The target was an acyl-CoA thioester hydrolase from Desulfuromonadales.

Target sequence, possibly one domain of the protein: MPQAAVEFEVRYAETDQMGVVHHANYLVWFELARTRYCAEAGLPYPEIEARGYLMIITRAEQDYRRAARYGDTIRASCRLDRISRRGLQFNYRIERGDELLTTGSTRHIWVKKDSLQPCSLPGELQEKFTDRDK

Starting minibinder sequence: GRPRSYRSSDDILRVLSRFDTPEAREARAAARRAYRELGPAFARSLYVEEFDDGTFVIVVRGDNGVITRLRFFDPDNFIRALLQIFLPALAR

Co-folded model of the target and the binder:
Amino acid sequence: MPQAAVEFEVRYAETDQMGVVHHANYLVWFELARTRYCAEAGLPYPEIEARGYLMIITRAEQDYRRAARYGDTIRASCRLDRISRRGLQFNYRIERGDELLTTGSTRHIWVKKDSLQPCSLPGELQEKFTDRDK
Amino acid sequence: GRPRSYRSSDDILRVLSRFDTPEAREARAAARRAYRELGPAFARSLYVEEFDDGTFVIVVRGDNGVITRLRFFDPDNFIRALLQIFLPALAR
Repeated sequence: MPQAAVEFEVRYAETDQMGVVHHANYLVWFELARTRYCAEAGLPYPEIEARGYLMIITRAEQDYRRAARYGDTIRASCRLDRISRRGLQFNYRIERGDELLTTGSTRHIWVKKDSLQPCSLPGELQEKFTDRDK
Repeated sequence: GRPRSYRSSDDILRVLSRFDTPEAREARAAARRAYRELGPAFARSLYVEEFDDGTFVIVVRGDNGVITRLRFFDPDNFIRALLQIFLPALAR
């Protein structure tokens, strides 16, 4: 299945006093990979928003296997797991070289930007995600 | 099966008491301060689940309503994550 990935070094500001990455930063790393995924699918976040929609995170899960530390080079990757009537789910991997550090997922719903009311994304836009996944 | 849930400060302190490391002692101290100083809203923002296979999940409800589940397969990472949660909460 297609995926998107970004690579970066862990920044000092992302770590606690012992040099271990703070758990909240994994959500930021997931977002970096997710926004790359959407851009490569042809629906970068600014375009989604310009069309009047927001993709709102409602739930995140993180399976924390090994800590990332200051100075690590990280590969964060994202793929679409599924689409449902409630929204969509992305799955993530956080790697350091060949070592898997963390896996995770985020669930999202679509809302109308102006009202923040839940909605369905038009089918032609949803197809950009599913065609990329084929 | 269903995990055991640990929702109160006393529950969290008892879980941390099962570990005899400097990090666990520091996490207990930070927890006592966080629950004392930040009150019921902080207490409602966080709980721990323990599964039959020995893994722990920290469940965090953010201010924006997002539920985050952090699963740990190693006690040291679990303890460190709790410490990370309690210390920044006190700094804010």

All structures and binding effects here were inferred by computation rather than observed.

The first mutant combined T68→L, F72→L, N77→E and R80→I. Applied to the parent (the best design so far, here the starting one), these mutations were predicted to disfavor binding. In the parent, binder T68 lay against target A60, binder F72 and N77 against target Y64, and binder R80 against target V20. N77 also hydrogen-bonded to the backbone of target R65. The mutant could not be placed reliably on the target, so its contacts were unknown, and no single mutation could be blamed.

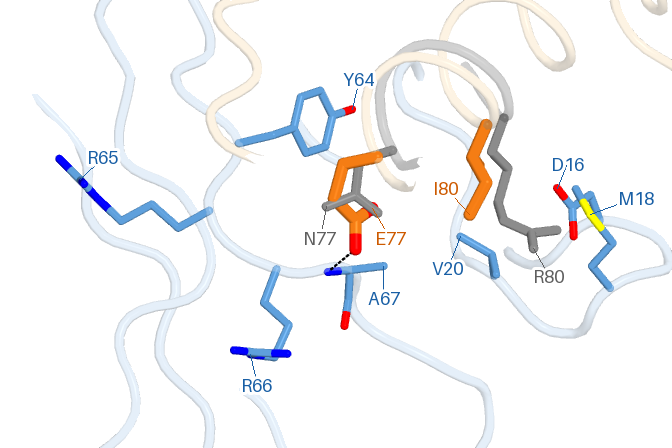
Binder N77→E and R80→I near target V20, Y64 and R65, with old side chains in gray, new ones in orange and target residues in blue. Each close-up shows one of several predicted models, with close polar atoms joined by dashes; the text goes by what most predictions agree on, which may be fewer bonds.

Against the target, R71→I with R80→L made for a worse predicted binder. Binder R71, on strand 4, had paired its backbone with target Q62 and Y64 while its side chain formed a salt bridge with target D63. Binder R80, on helix 4, had rested on target V20. Isoleucine cannot form that salt bridge, which was one possible cost, but both arginines went at once and the mutant gave no dependable model of the complex.

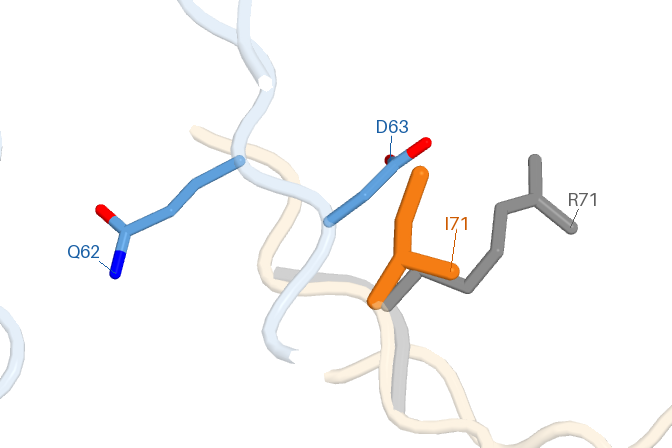
Binder R71→I beside target Q62 and D63.

The short version for V66→A with Q84→E: better predicted binding, and this mutant became the parent. On strand 4, the smaller A66 met target T58 where valine had met I57. Binder Q84 had hydrogen-bonded to target D16, to the backbone of target V21 and H23 and, through its own backbone, to target H22. E84 bonded to both histidine side chains and the H23 backbone. A carboxylate is a good acceptor for histidine, which may have outweighed its closeness to the negative D16 and the loss of binder N77's bond to target R65. Neither mutation was tested alone.

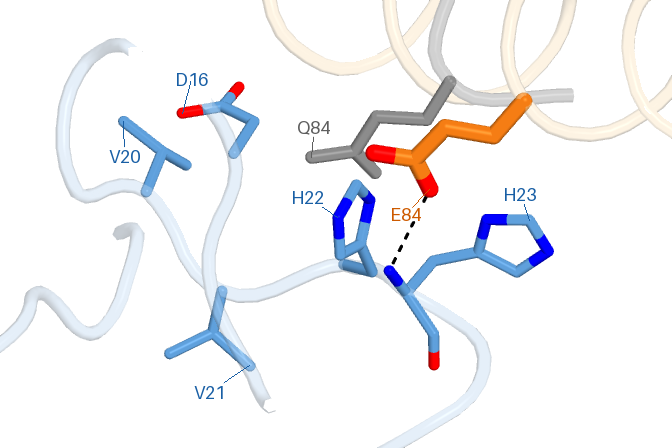
Binder Q84→E among target D16, V21, H22 and H23.

Applied to this parent, N77→F was computed to be binding-neutral and was not kept. The binder's asparagine had only grazed target A67, whereas the larger ring settled against it. Meanwhile binder E84 lost its hydrogen bond to the backbone of target H23, so a gain in nonpolar contact may have been cancelled further along helix 4.

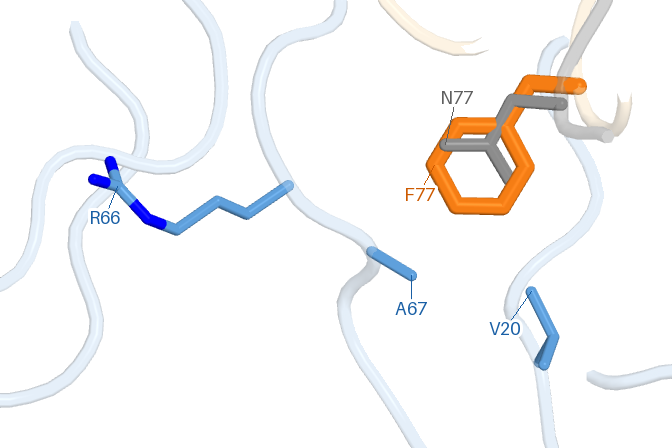
Binder N77→F near target V20, R66 and A67.

F73→Y with A81→Q made for a worse binder in the prediction. Binder F73, in the loop after strand 4, had touched target D63, Y64 and R65, and tyrosine gave up the D63 contact. Binder Q81 hydrogen-bonded to the backbone of target H23, a residue alanine had simply leaned on, while binder E84 lost its bonds to that histidine's backbone and side chain. Glutamine may have competed with E84, though the tyrosine could also have contributed.

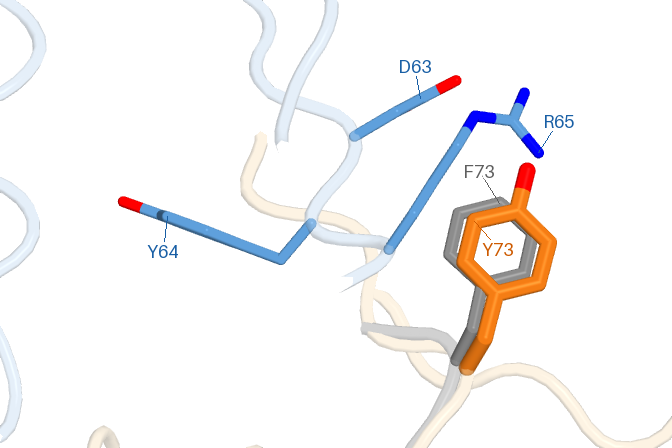
Binder F73→Y beside target D63, Y64 and R65.

For L70→S, the short version was better expected binding, and the mutation was carried forward. The binder's leucine on strand 4 had pressed against target H23 and Q62. Serine instead hydrogen-bonded to Q62 and touched target Y64. Elsewhere, binder T68 eased away from target A60, and binder E84 no longer sat close to the like charge of target D16. As a lone mutation, this one could be credited with the gain. The amide of Q62 plausibly preferred a small hydroxyl partner to a bulky hydrocarbon.

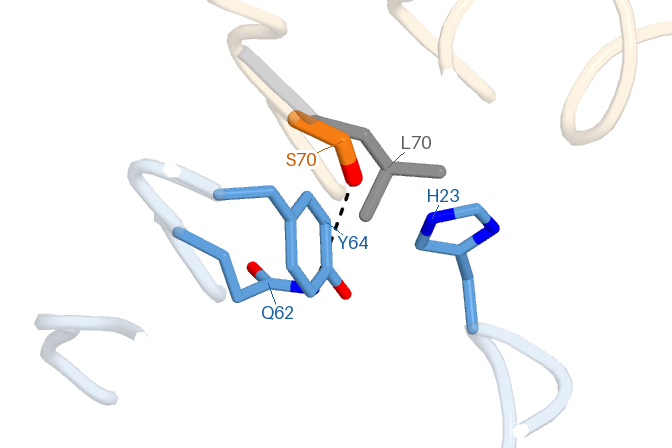
Binder L70→S with target H23, Q62 and Y64.

Applied to the parent, P22→E was predicted to be binding-neutral, and the parent stayed. Binder position 22, on helix 2, had no lasting contact with the target as either proline or glutamate, so the new charge had no evident partner there.

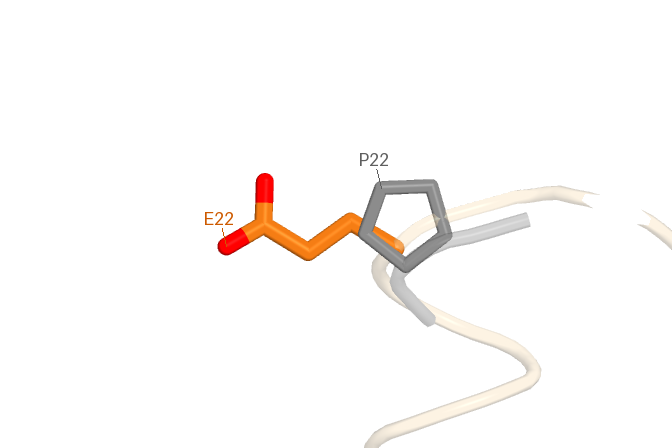
Binder P22→E, with no target residue close enough to be drawn.

Against the target, N77→Q with A81→I made for a worse modelled binder. Binder position 77 remained marginal, brushing target Y64 and A67 instead of H23 and A67. Binder I81 touched target H23 as alanine had, and binder F86 now reached it too. However, binder R80 left target V20, and binder E84 lost its close fit against target H22 and its bond to the H23 backbone. The branched isoleucine may have shifted helix 4, although its effect was not separated from the glutamine's.

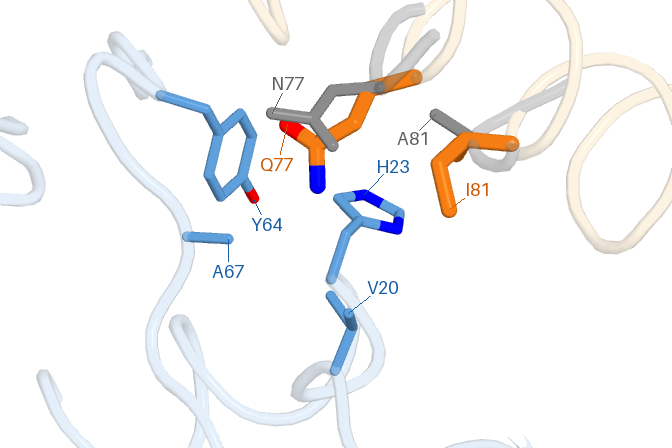
Binder N77→Q and A81→I near target V20, H23, Y64 and A67.

The short version for A81→F with E84→H: far worse predicted binding. Binder F81 spread over target V20 as well as H23. Binder H84 lay against target M18, abandoning the glutamate's contact with target H22 and its hydrogen bonds to H23. Binder I85 moved against both histidines and F86 against H23, while binder S70 lost its bond to target Q62. The added nonpolar contact apparently did not make up for the lost hydrogen bonds.

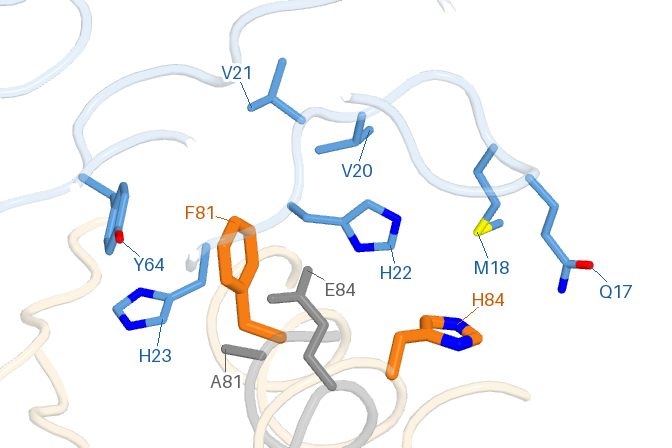
Binder E84→H and A81→F among target M18, V20, H22 and H23.

Applied to the parent, R71→V was computed to disfavor binding. Like the arginine, binder V71 paired its backbone with target Q62 and Y64 and touched target D63, but nearby binder F73 lost its backbone hydrogen bond with Y64. Valine generally suits a strand, yet a long, positive side chain beside the acidic D63 may have held this end of the pairing better. That reading also fitted the earlier mutant containing R71→I.

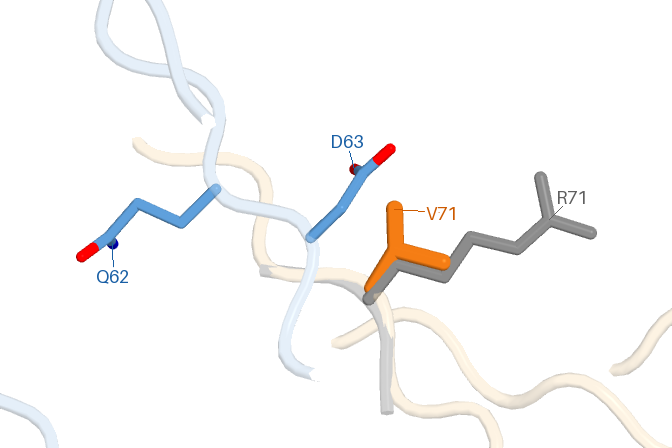
Binder R71→V beside target Q62 and D63.

S17→A with T68→N made for a better predicted binder, and both mutations passed into the parent. Binder position 17, on helix 1, had no regular target contact before or after. On strand 4, binder T68 had only skimmed target A60 and Q62, whereas N68 hydrogen-bonded to Q62. Binder F73 gained contact with target Y64, although helix 4 loosened: R80 left target V20, A81 left target H23, and E84 lost its bond to the H23 backbone. The new bond between amides was the likelier source of the gain, but it was not isolated.

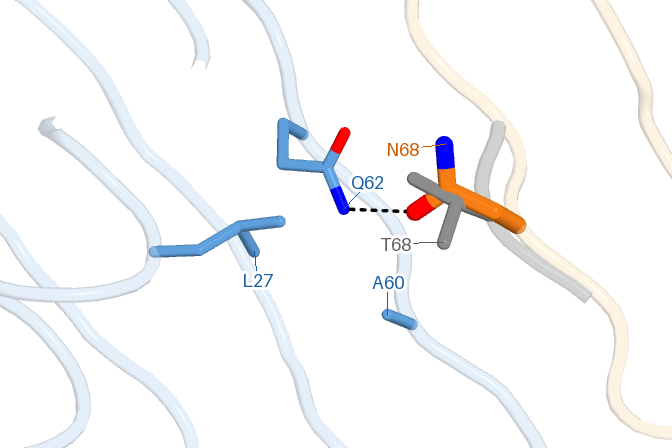
Binder T68→N near target L27, A60 and Q62.

For E26→R with N77→F, the short version was worse expected binding. Neither binder position had steadily touched the target in the parent, and R26 still did not. Binder F77 reached target R66 and A67, and binder I85 met target H23. Binder E84, however, lost its hydrogen bond and contact with target H22 and came near the negative target D16 again. As with N77→F alone, the ring's new contact coincided with a loss at E84.

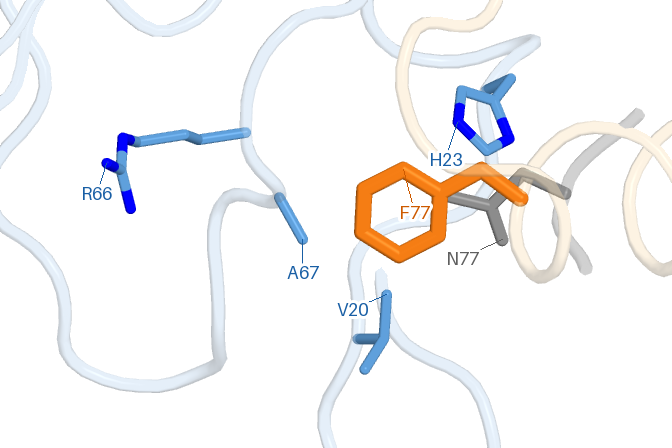
Binder N77→F with target V20, H23, R66 and A67.

Applied together, A66→D, F72→K, F73→Y and E84→D were predicted to disfavor binding strongly. In the parent, binder A66 touched target T58, F72 lay against target H23 and Y64, F73 ran along target D63 to R65, and E84 bonded to target H22. No trustworthy arrangement of the mutant complex emerged. Placing charges at nonpolar contacts and shortening the acid at position 84 were plausible costs, but there were no new contacts to check them against.

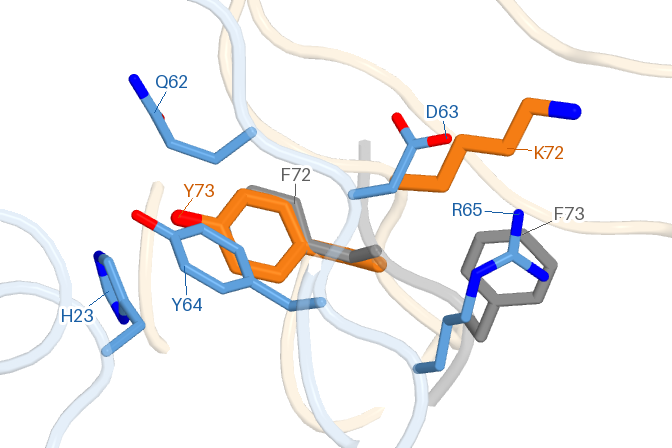
Binder F73→Y and F72→K, overlaid on the parent's pose, near target H23, D63, Y64 and R65.

Against the target, I67→K, N68→I, F72→M and E84→N made for a far worse modelled binder. Binder K67 kept the backbone pairing with target T58 and A60 but lost isoleucine's contact with target R59, a like charge for lysine. Binder I68 traded the hydrogen bond to target Q62 for contact with target L27 and A60. Binder M72 still touched target H23 and Y64, while N84 let go of target H22 and merely grazed D16. Among other shifts, binder R69 gained a salt bridge to target E61. The lost hydrogen bonds at positions 68 and 84 were reasonable suspects, though the blame could not be divided.

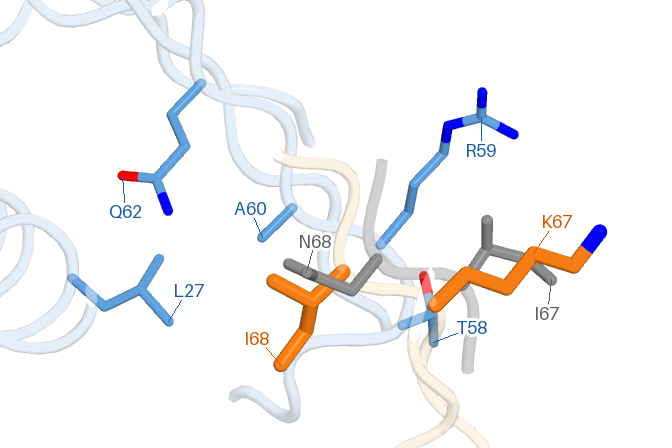
Binder I67→K and N68→I beside target L27, T58, R59, A60 and Q62.

The short version for E26→R, Y47→R, N77→F and L87→E: better predicted binding, and all four were carried forward. Where binder N77 had lacked a steady partner, F77 nestled among target H23, Y26, Y64, R66 and A67, a partly aromatic patch suited to a phenyl ring. Binder R80 returned to target V20, A81 to target H23 and E84 to the H23 backbone, while binder R69 and F73 no longer leaned on target E61 and Y64, respectively. Binder R26 only brushed target Q17. E26→R with N77→F had fared worse on this same parent, so the difference lay with Y47→R, L87→E or both. Neither position held any steady contact with the target, and the contacts did not explain how they helped.

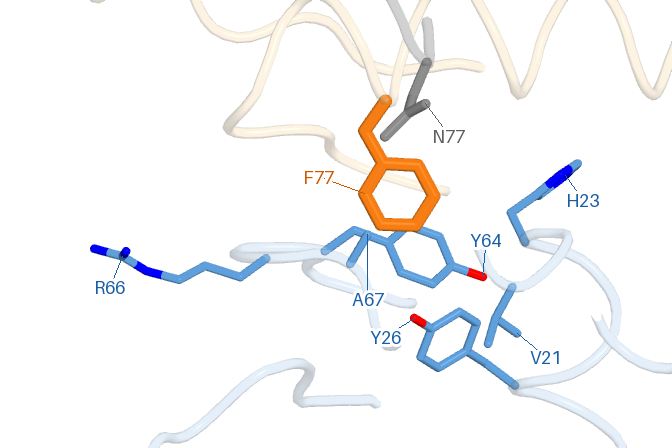
Binder N77→F among target H23, Y26, Y64, R66 and A67.

Applied to the new parent, L13→I with I79→V was computed to be binding-neutral and was not kept. Both were conservative exchanges, on binder helices 1 and 4, at positions that did not consistently meet the target with either side chain.

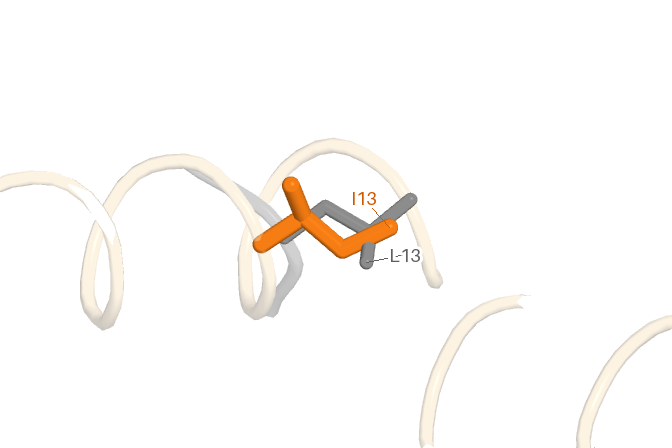
Binder L13→I, with no target residue within drawing distance.

Against the target, E23→T made for an essentially unchanged binder in the prediction, so the parent stood. Neither glutamate nor threonine at this position on binder helix 2 engaged the target in a sustained way, much as at neighboring position 22.

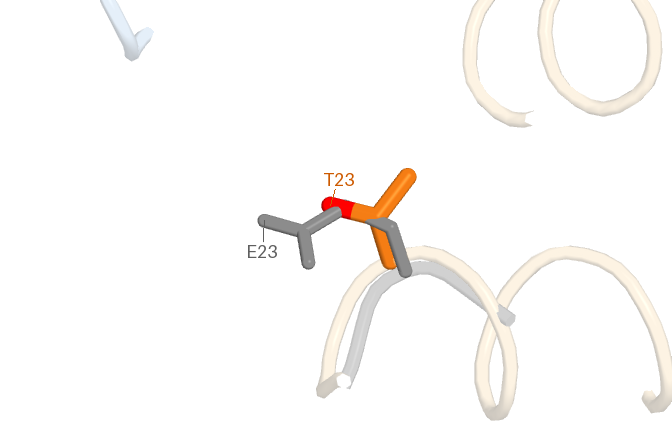
Binder E23→T, with no target residue near enough to show.

For L13→I alone, the short version was no expected change in binding, and it was not adopted. Binder position 13 again stayed out of the interface. Binder E84 gained some contact with target H23, without evident benefit.

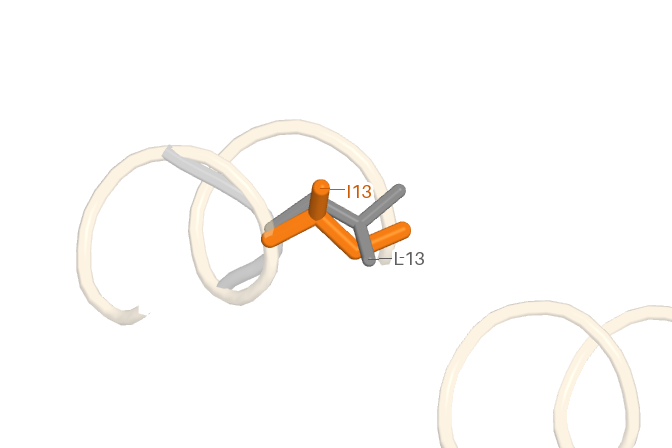
Binder L13→I, with no target residue close enough to appear.

The best design overall was the mutant that added E26→R, Y47→R, N77→F and L87→E to the inherited S17→A, V66→A, T68→N, L70→S and Q84→E. It was predicted to bind far better than the start, and its interface was modelled with confidence.

Final sequence: GRPRSYRSSDDILRVLARFDTPEARRARAAARRAYRELGPAFARSLRVEEFDDGTFVIVVRGDNGAINRSRFFDPDFFIRALLEIFEPALAR

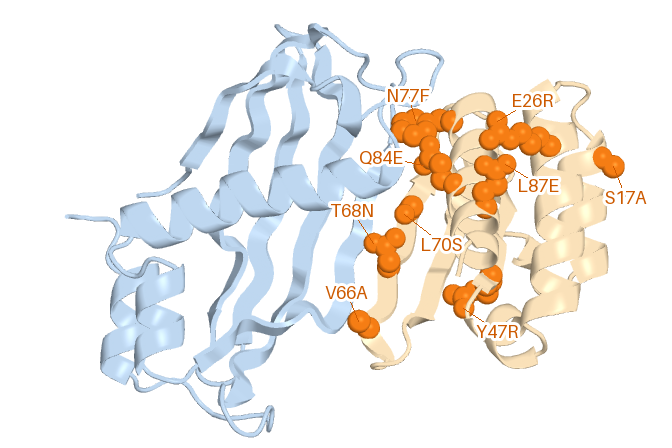
The whole final complex, with the target in pale blue, the binder in pale orange and side chains that differ from the start as orange spheres.

For this target, the predictions favored a binder strand that paired, through the backbones of I67, R69, R71 and the following loop's F73, with target T58, A60, Q62 and Y64. Along it they favored small polar side chains, N68 and S70, to hydrogen-bond with target Q62, and arginine at binder position 71 beside target D63. Phenylalanine at binder positions 72 and 73 was retained throughout, although replacements were only tried alongside other mutations.

On binder helix 4, they favored glutamate at 84 for target H22 and H23, a small alanine at 81 against H23, and arginine at 80 over target V20, all on the evidence of combined mutations. Phenylalanine at 77 accompanied a gain only when it reached target H23, Y26 and Y64, with binder R47 and E87 present. The predictions argued against β-branched nonpolar residues at binder position 71, and against combinations that enlarged 81, replaced E84 or exchanged the hydrogen bonds to target Q62 and the histidines for nonpolar bulk.